# Side-chain replacements in a minibinder against bacterial thioredoxin

The target was a bacterial thioredoxin: MTDKSILLRCIHCRTINRVATGRLTDNPKCGKCKTFLEFPDRPVDVTAANFDQEILVWPGVVLVEFWASWCGACRMISPAIDELARERPGLLKVAKINVDYESSLGARFGIKATPTFLLYQNGRKLNEIAGALPKTDLERWIDSSIRN

The starting binder was a helical miniprotein of 93 residues: DVEEELERLAKELLRAFGLEELYEEYMRKYDALYAYFFILQAAVREYRKNGGKDAEALKKFLRFFFGASDDGFEDVAEQVESTDYESLYLRNQ

Structure prediction before any mutation:
């Protein structure tokens, strides 16, 4: 972790806060509403209702997974996706869209199989890939997409 | 249980193509994700050899494993067939 600050969304007022990495153990509070900030410890569930807020206007990198509860490959990679969400807080945001419930988003992006990954940065889609990848290969794909 | 259903469907798939011996061999040799990738790739290759006949076990497995729709079946099968899972496996050792 070489970044000097990370981004945390307040659970109370939804304000995005930038927190210095050296102050993460000091129980930082939201600058607007003073609620204690929580680190994300899991992917964010995204629906049609919050898609813009969580992905398009997010001022960083977002890995988006389209998944389904009936999808065996999605189940098998779920621990790796959870690890990614925990390991790079504020540097990589992980969002999951359940196509069982979000059929309009699945249709909008032409999702024909799961998992399918999109990578966004500053609201721009950088890349997409369909299919399950081991964690290391997914990380390589993310890193190469950002550099290009 | 998703793991139990995957095992059942994978064995059904392998039986349909005469490859029953591969389940225990691949599950012993590889971690489960790669074992399923290699099982599926072997089945798709046999599916192509028989002219695309006897697709039902393959469709059922792809639907469960990848969520593949009927109109996406051939695209997913082609992706599976052409993916170099062996190189992916070796890079992750």
């Amino acid at each position: 972790m070489t970044d000097k600050s990370i981004l945390l969304r307040c659970i109370h007022c939804r304000t995005i806060n930038r927190v210095a990495t050296g102050r993460l153990t000091d129980n930082p509070k939201c600058g607007k509403c003073k609620t204690f900030l929580e680190f994300p410890d899991r992917p964010v569930d995204v629906t049609a209702a919050n898609f813009d807020q969580e992905i398009l206007v997010w001022p960083g990198v977002v890995l988006v997974e389209f998944w389904a509860s009936w999808c065996g490959a999605c189940r098998m990679i779920s621990p790796a996706i959870d690890e990614l969400a925990r390991e790079r807080p504020g540097l990589l945001k992980v969002a999951k869209i359940n196509v069982d419930y979000e059929s309009s988003l699945g249709a909008r992006f032409g999702i024909k199989a799961t998992p399918t990954f999109l990578l966004y940065q500053n609201g721009r889609k950088l890349n997409e890939i369909a299919g399950a990848l081991p964690k290391t290969d997914l990380e390589r794909w993310i890193d190469s997409s950002i550099r290009n | 249980d998703v793991e139990e259903e995957l095992e059942r469907l994978a064995k059904e798939l392998l039986r349909a193509f005469g490859l029953e011996e591969l389940y225990e061999e691949y599950m012993r040799k590889y971690d489960a994700l790669y074992a399923y990738f290699f099982i599926l790739q072997a089945a798709v290759r046999e599916y192509r050899k028989n002219g695309g006949k006897d697709a039902e076990a393959l469709k059922k497995f792809l639907r469960f494993f990848f969520g593949a729709s009927d109109d996406g079946f051939e695209d997913v099968a082609e992706q599976v067939e052409s993916t170099d899972y062996e190189s992916l496996y070796l890079r992750n050792q």

The site centered on the target's C71 and C74, which form the cysteine pair typical of thioredoxins, together with W70, G72, A73, M76 and I77. Nearby lay two target loops, K112 to P115 and G131 to P134, and a helix bearing T136, D137 and R140. Much of this surface was nonpolar or exposed backbone, with charged side chains around it.

Every structure and every effect on binding described here was predicted by computation, not measured. Each design was compared with the parent sequence, meaning the best sequence found up to that point. Replacements always refer to the binder.

## Design 1: F66->Y

The replacement F66->Y, in binder helix 4, was predicted to stabilize the complex. F66 had packed against target A73 and formed a backbone-to-backbone hydrogen bond with target T114. Tyrosine kept both interactions and also reached target P115, while binder L88 came into contact with target P134.

Aromatic rings pack well against proline, and the slightly longer tyrosine may have filled this part of the site more completely. Y66 was carried forward in the new parent sequence.

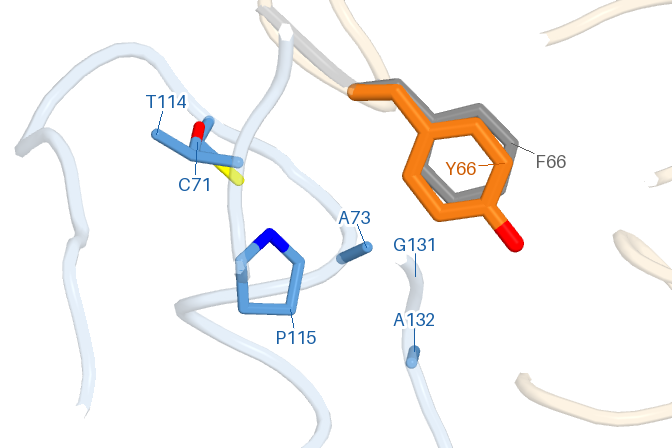
F66->Y, with the old side chain in gray, the new one in orange and target residues, including A73, T114 and P115, in blue. Throughout, dashed lines are the polar contacts of just the one model drawn; the description keeps to bonds found in a majority of the models.

## Design 2: Y34->E

With Y34->E in helix 3, predicted binding was greatly reduced. Y34 had rested against target P134, but the glutamate variant could not be placed reliably on the target. Exchanging a broad ring for a charged side chain probably removed useful packing and put a group that prefers water beside a nonpolar surface. Y34 was retained.

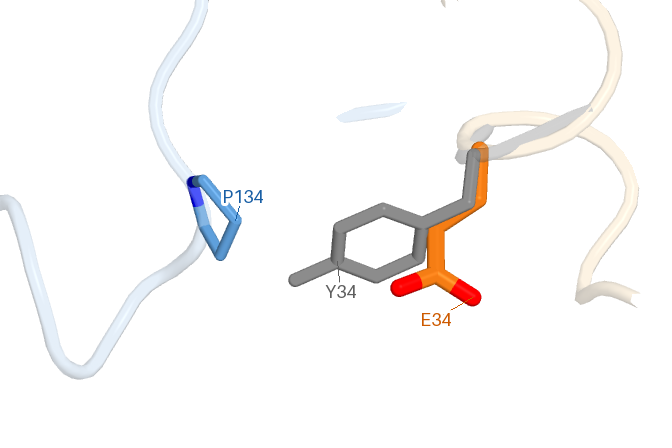
Y34->E near target P134, with the variant laid onto the parent's pose.

## Design 3: F64->Y

F64->Y, in helix 4, was predicted to be neutral. Both residues made the same hydrogen bond from their backbone to that of target G72, an interaction that does not involve the ring's added hydroxyl. Elsewhere, binder D75 gained a salt bridge with target K112, and binder L88 lost its contact with target P134. These shifts brought no net advantage, and the parent sequence kept F64.

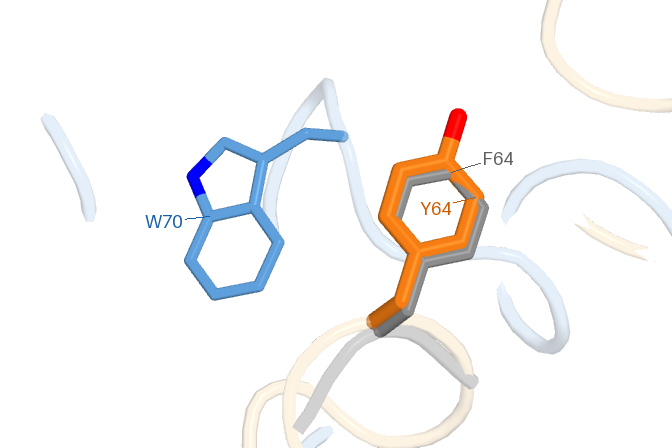
F64->Y shown with target W70.

## Design 4: L33->Y

After L33->Y in helix 3, the binder was much less likely to bind, by the model. Leucine had packed against target M76, whereas tyrosine left the binder without a dependable bound position. A branched aliphatic side chain suits a flexible, nonpolar methionine. The longer, rigid ring with its polar tip may not have fitted the same space. L33 stayed.

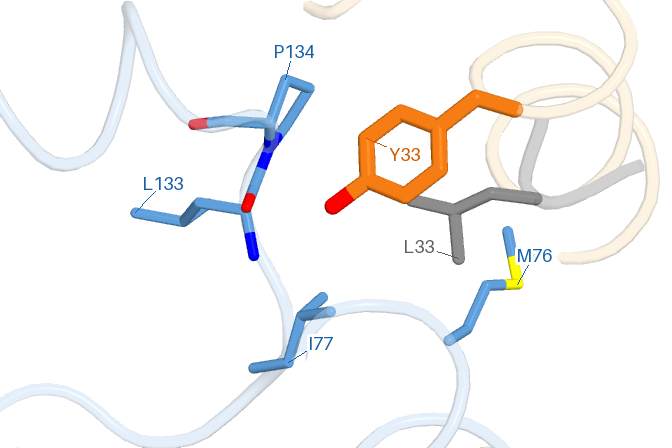
L33->Y among target M76, I77, L133 and P134.

## Design 5: A32->W

A32->W, also in helix 3, was predicted to destabilize the complex severely. Alanine had only grazed target M76, and with tryptophan no convincing complex emerged. A light contact does not necessarily mean that there is room to fill. The large indole may have crowded the target or disturbed the packing of the binder's own helices. The replacement was discarded.

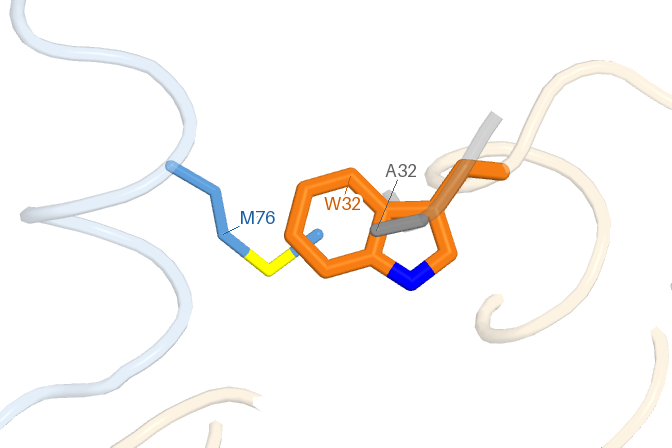
A32->W beside target M76.

## Design 6: D71->P

Predicted binding was essentially unchanged by D71->P in helix 5. Binder D71 had formed a salt bridge with target K112 in the starting design, but in the parent sequence it only brushed that lysine. Proline had no consistent contact with the target.

Packing increased between binder L6 and target M76, binder L33 and target I77, and binder F64 and target G72. In exchange, binder F65 left target M76, and hydrogen bonds from binder S69 and Q79 to the backbone of target K112 and A130, respectively, disappeared. The aspartate's charge seemed to matter little, but proline offered no gain and was not adopted.

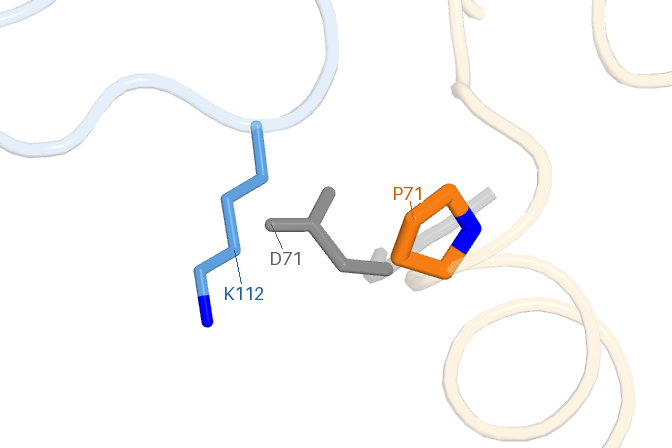
D71->P near target K112.

## Design 7: L6->M

The replacement L6->M in helix 1 made the binder about as likely to bind as before, by the model. Methionine packed against target G72 just as leucine had. Because glycine has no side chain, a partner can lie close to its backbone, and either of these similarly sized nonpolar residues apparently covered it adequately. The parent sequence kept L6.

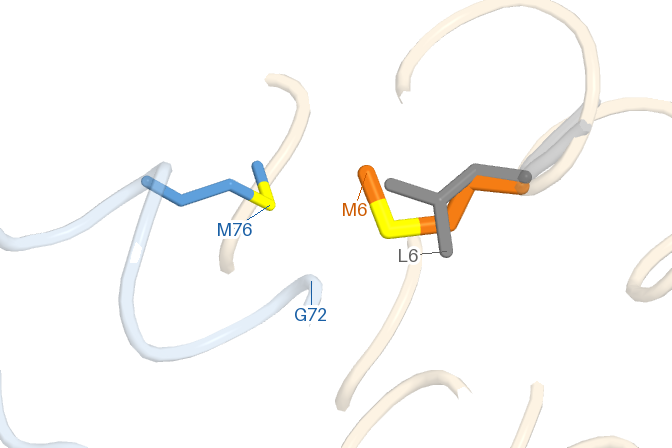
L6->M with target G72 and M76.

## Design 8: G72->A

Replacing the binder's own glycine in helix 5, G72->A, was predicted to improve binding. The glycine had scarcely reached target K112, whereas alanine packed against it. Binder L6 also gained contact with target M76, although the backbone hydrogen bond between binder S69 and target K112 was lost.

Lysine has a long hydrocarbon stem against which a methyl group can rest. Alanine also favors a helix more than glycine does, so both packing and a steadier helix may have contributed. A72 joined Y66 in the parent sequence.

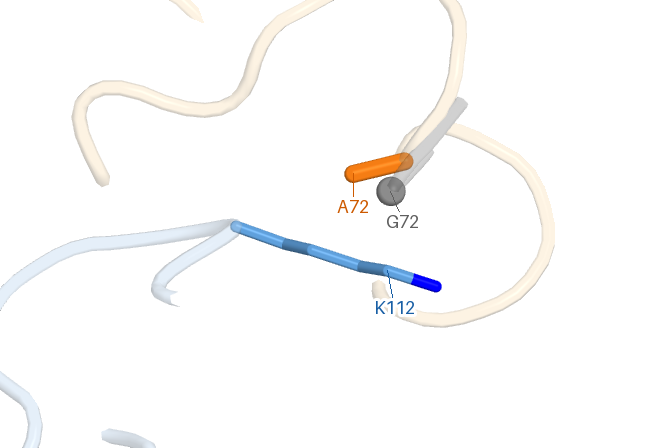
Binder G72->A beside target K112.

## Design 9: A72->E and L88->M

Together, A72->E in helix 5 and L88->M in helix 6 were predicted to be beneficial. Glutamate packed against target K112 as alanine had, with no salt bridge evident despite the opposite charges. L88 had touched target P134 and D137, while methionine touched only P134.

Binder F64 gained packing against target G72, and binder N92 gained a hydrogen bond to the backbone of target T136. Hydrogen bonds from binder F65 and Q79 to the backbone of target G72 and A130, respectively, were lost. Flexible methionine may have settled more comfortably against the proline, but this design alone could not apportion the credit. Both replacements were carried forward.

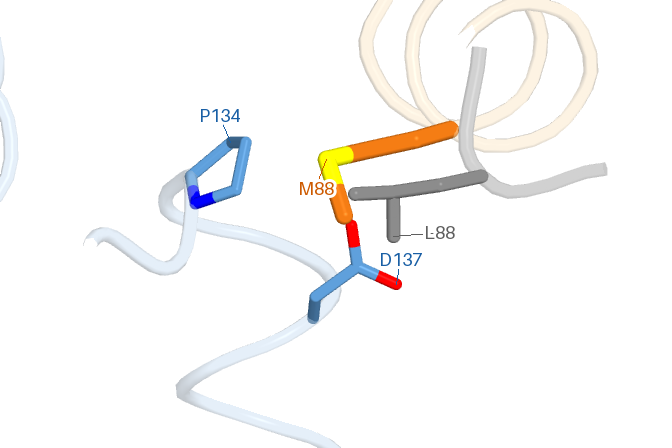
L88->M with target P134 and D137.

## Design 10: Y34->E

Made in the updated parent sequence, Y34->E was predicted to impair binding severely. The tyrosine had still been packing against target P134, and once again the glutamate variant had no trustworthy position on the target. The gains made elsewhere did not compensate, which strengthened the inference that this proline needed a nonpolar partner at binder position 34. Y34 remained.

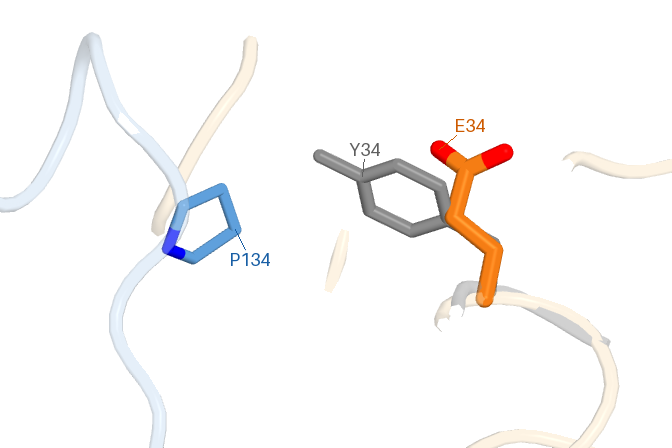
Y34->E and target P134, with the variant superimposed on the pose of the updated parent.

## Design 11: M88->L

The reversion M88->L left the binder far less likely to bind, by the model. Methionine had packed against target P134, and with leucine the bound arrangement became uncertain.

This pointed to methionine as important in design 9. However, earlier parents had accommodated L88 when binder position 72 was glycine or alanine, so leucine was not unsuitable in itself. The contacts did not explain why it fared so poorly alongside E72. M88 was kept.

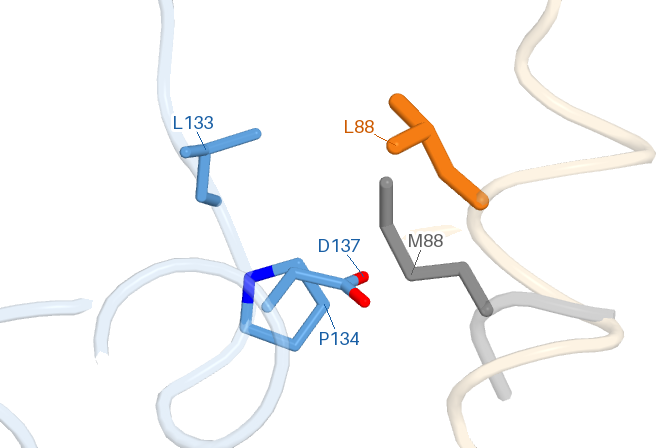
M88->L near target L133, P134 and D137.

## Design 12: Y34->E and Y66->A

The combination of Y34->E and Y66->A was predicted to be strongly deleterious. In the parent sequence, Y34 lay against target P134, while Y66 packed against target A73 and shared a backbone hydrogen bond with target T114. Without the two rings, no reliable complex was obtained. Y34->E had already had this effect alone, so the result said little about position 66. Neither replacement was kept.

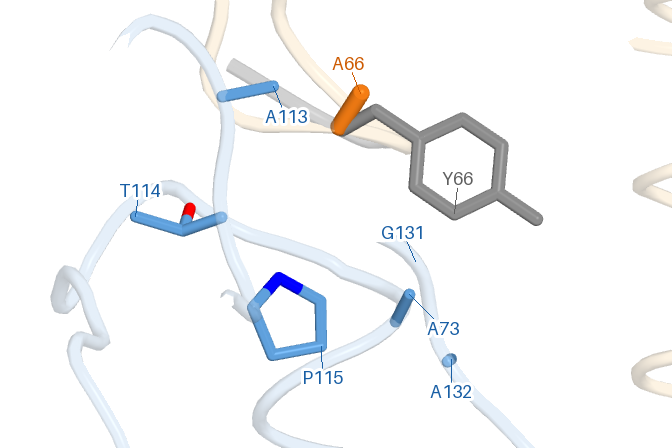
Y66->A with target A73, T114, P115 and neighboring loop residues.

## Design 13: F64->Y and Y66->A

Pairing F64->Y with Y66->A in helix 4 sharply reduced predicted binding. Y64 preserved the packing and backbone hydrogen bond with target G72 but lacked the contact that F64 had made with target W70. A66 still hydrogen-bonded to target T114 but no longer packed against target A73.

Binder V2 and F65 also lost packing against target W70 and G72, respectively, and binder N92 lost its bond to the backbone of target T136. Since F64->Y had been neutral in an earlier parent, the missing ring at position 66 was the likelier cause. The parent sequence was unchanged.

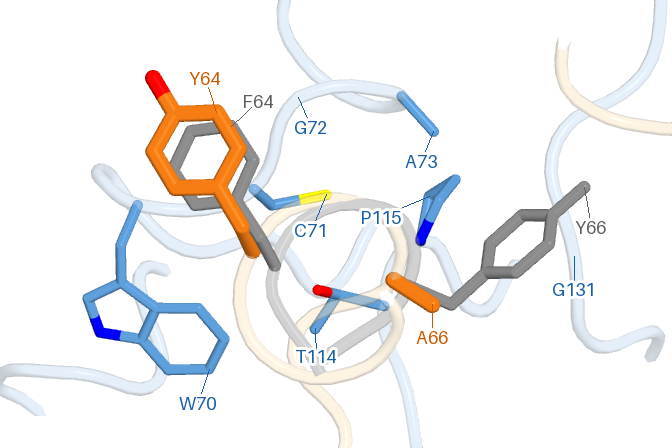
Y66->A and F64->Y with target W70, G72, A73, T114 and P115.

## Design 14: Y66->A

On its own, Y66->A was predicted to destabilize the complex greatly. Backbone hydrogen bonding to target T114 survived, but the packing against target A73 vanished, and binder F64 and F65 both lost their packing against target G72. Binder R91 gained a contact with target R140.

Removing this ring was therefore sufficient for a large predicted loss. The side chain probably both filled space beside target A73 and helped seat the neighboring phenylalanines, which backbone bonding alone could not do. Y66 was retained.

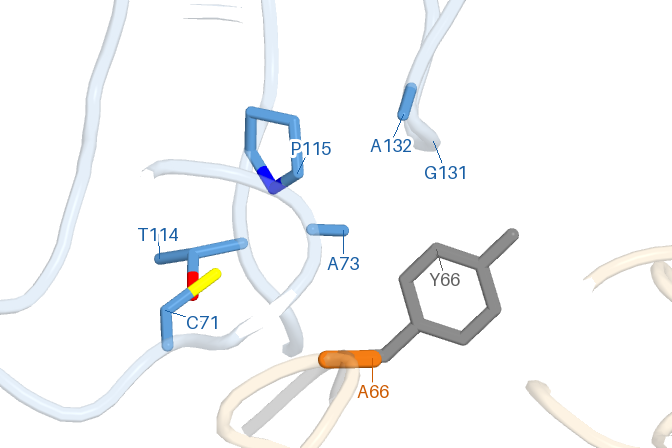
Y66->A beside target C71, A73, T114 and P115.

## Design 15: A32->P

A32->P in helix 3 had no appreciable effect on predicted binding. Like alanine, proline made only glancing contact with target M76, and elsewhere binder R91 gained packing against target R140. Proline often disrupts helices, but it was tolerated here. Taken with the tryptophan result, this suggested that the position was limited mainly by size. A32 stayed in the parent sequence.

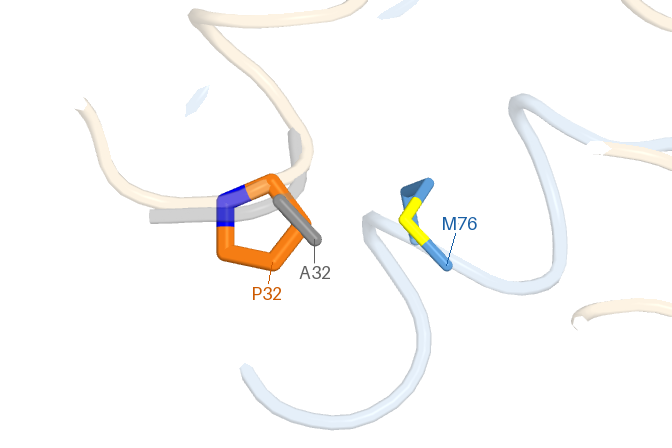
A32->P next to target M76.

## Design 16: E72->A

The reversion E72->A in helix 5 was predicted to be neutral. Both side chains packed against target K112. Binder F65 and Q79 recovered their hydrogen bonds to the backbone of target G72 and A130, respectively, and binder R91 packed against target R140. Meanwhile, binder L6 lost contact with target M76, and binder F64 lost its packing against target G72.

With M88 present, the negative charge thus appeared dispensable, which pointed to L88->M as the main source of the gain in design 9. The parent sequence kept E72.

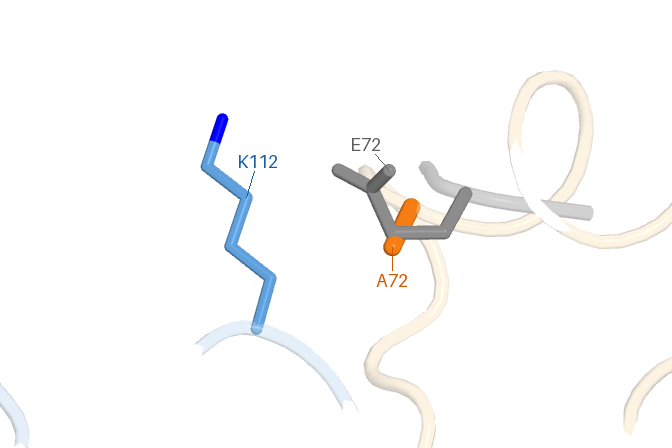
Binder E72->A beside target K112.

## The final sequence

The best sequence overall came from design 9: DVEEELERLAKELLRAFGLEELYEEYMRKYDALYAYFFILQAAVREYRKNGGKDAEALKKFLRFFYGASDDEFEDVAEQVESTDYESMYLRNQ

It differed from the start by F66->Y, G72->E and L88->M. Its predicted binding was greatly improved, and its interface was modelled with confidence.

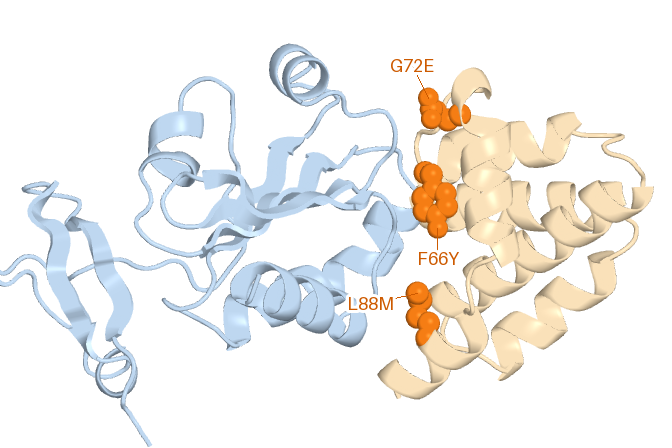
The whole final complex, with the target in pale blue, the binder in pale orange and the side chains that differ from the start as orange spheres.

## What this target wants from a binder

The predictions favored close nonpolar packing supported by backbone hydrogen bonds. Binder F64, F65 and Y66 covered target W70, G72 and A73 and bonded to the backbone of target G72, A73 and T114. Position 66 needed a large side chain, with tyrosine preferred to phenylalanine, while position 64 accepted either ring when changed alone.

Around target M76, I77 and P134, the model favored leucine at binder position 33, tyrosine at 34 and methionine at 88, the last at least alongside E72. Position 32 suited a small residue, and position 6 took leucine or methionine. Beside target K112, binder position 72 benefited from a side chain to pack against the lysine, with no evident need for charge. Binder R91 and N92 supplied polar contacts with target T136 and D137, although neither was tested by replacement.

The changes to avoid, according to the predictions, were bulky rings at binder positions 32 and 33, glutamate at 34, alanine at 66, and leucine at 88 in combination with E72.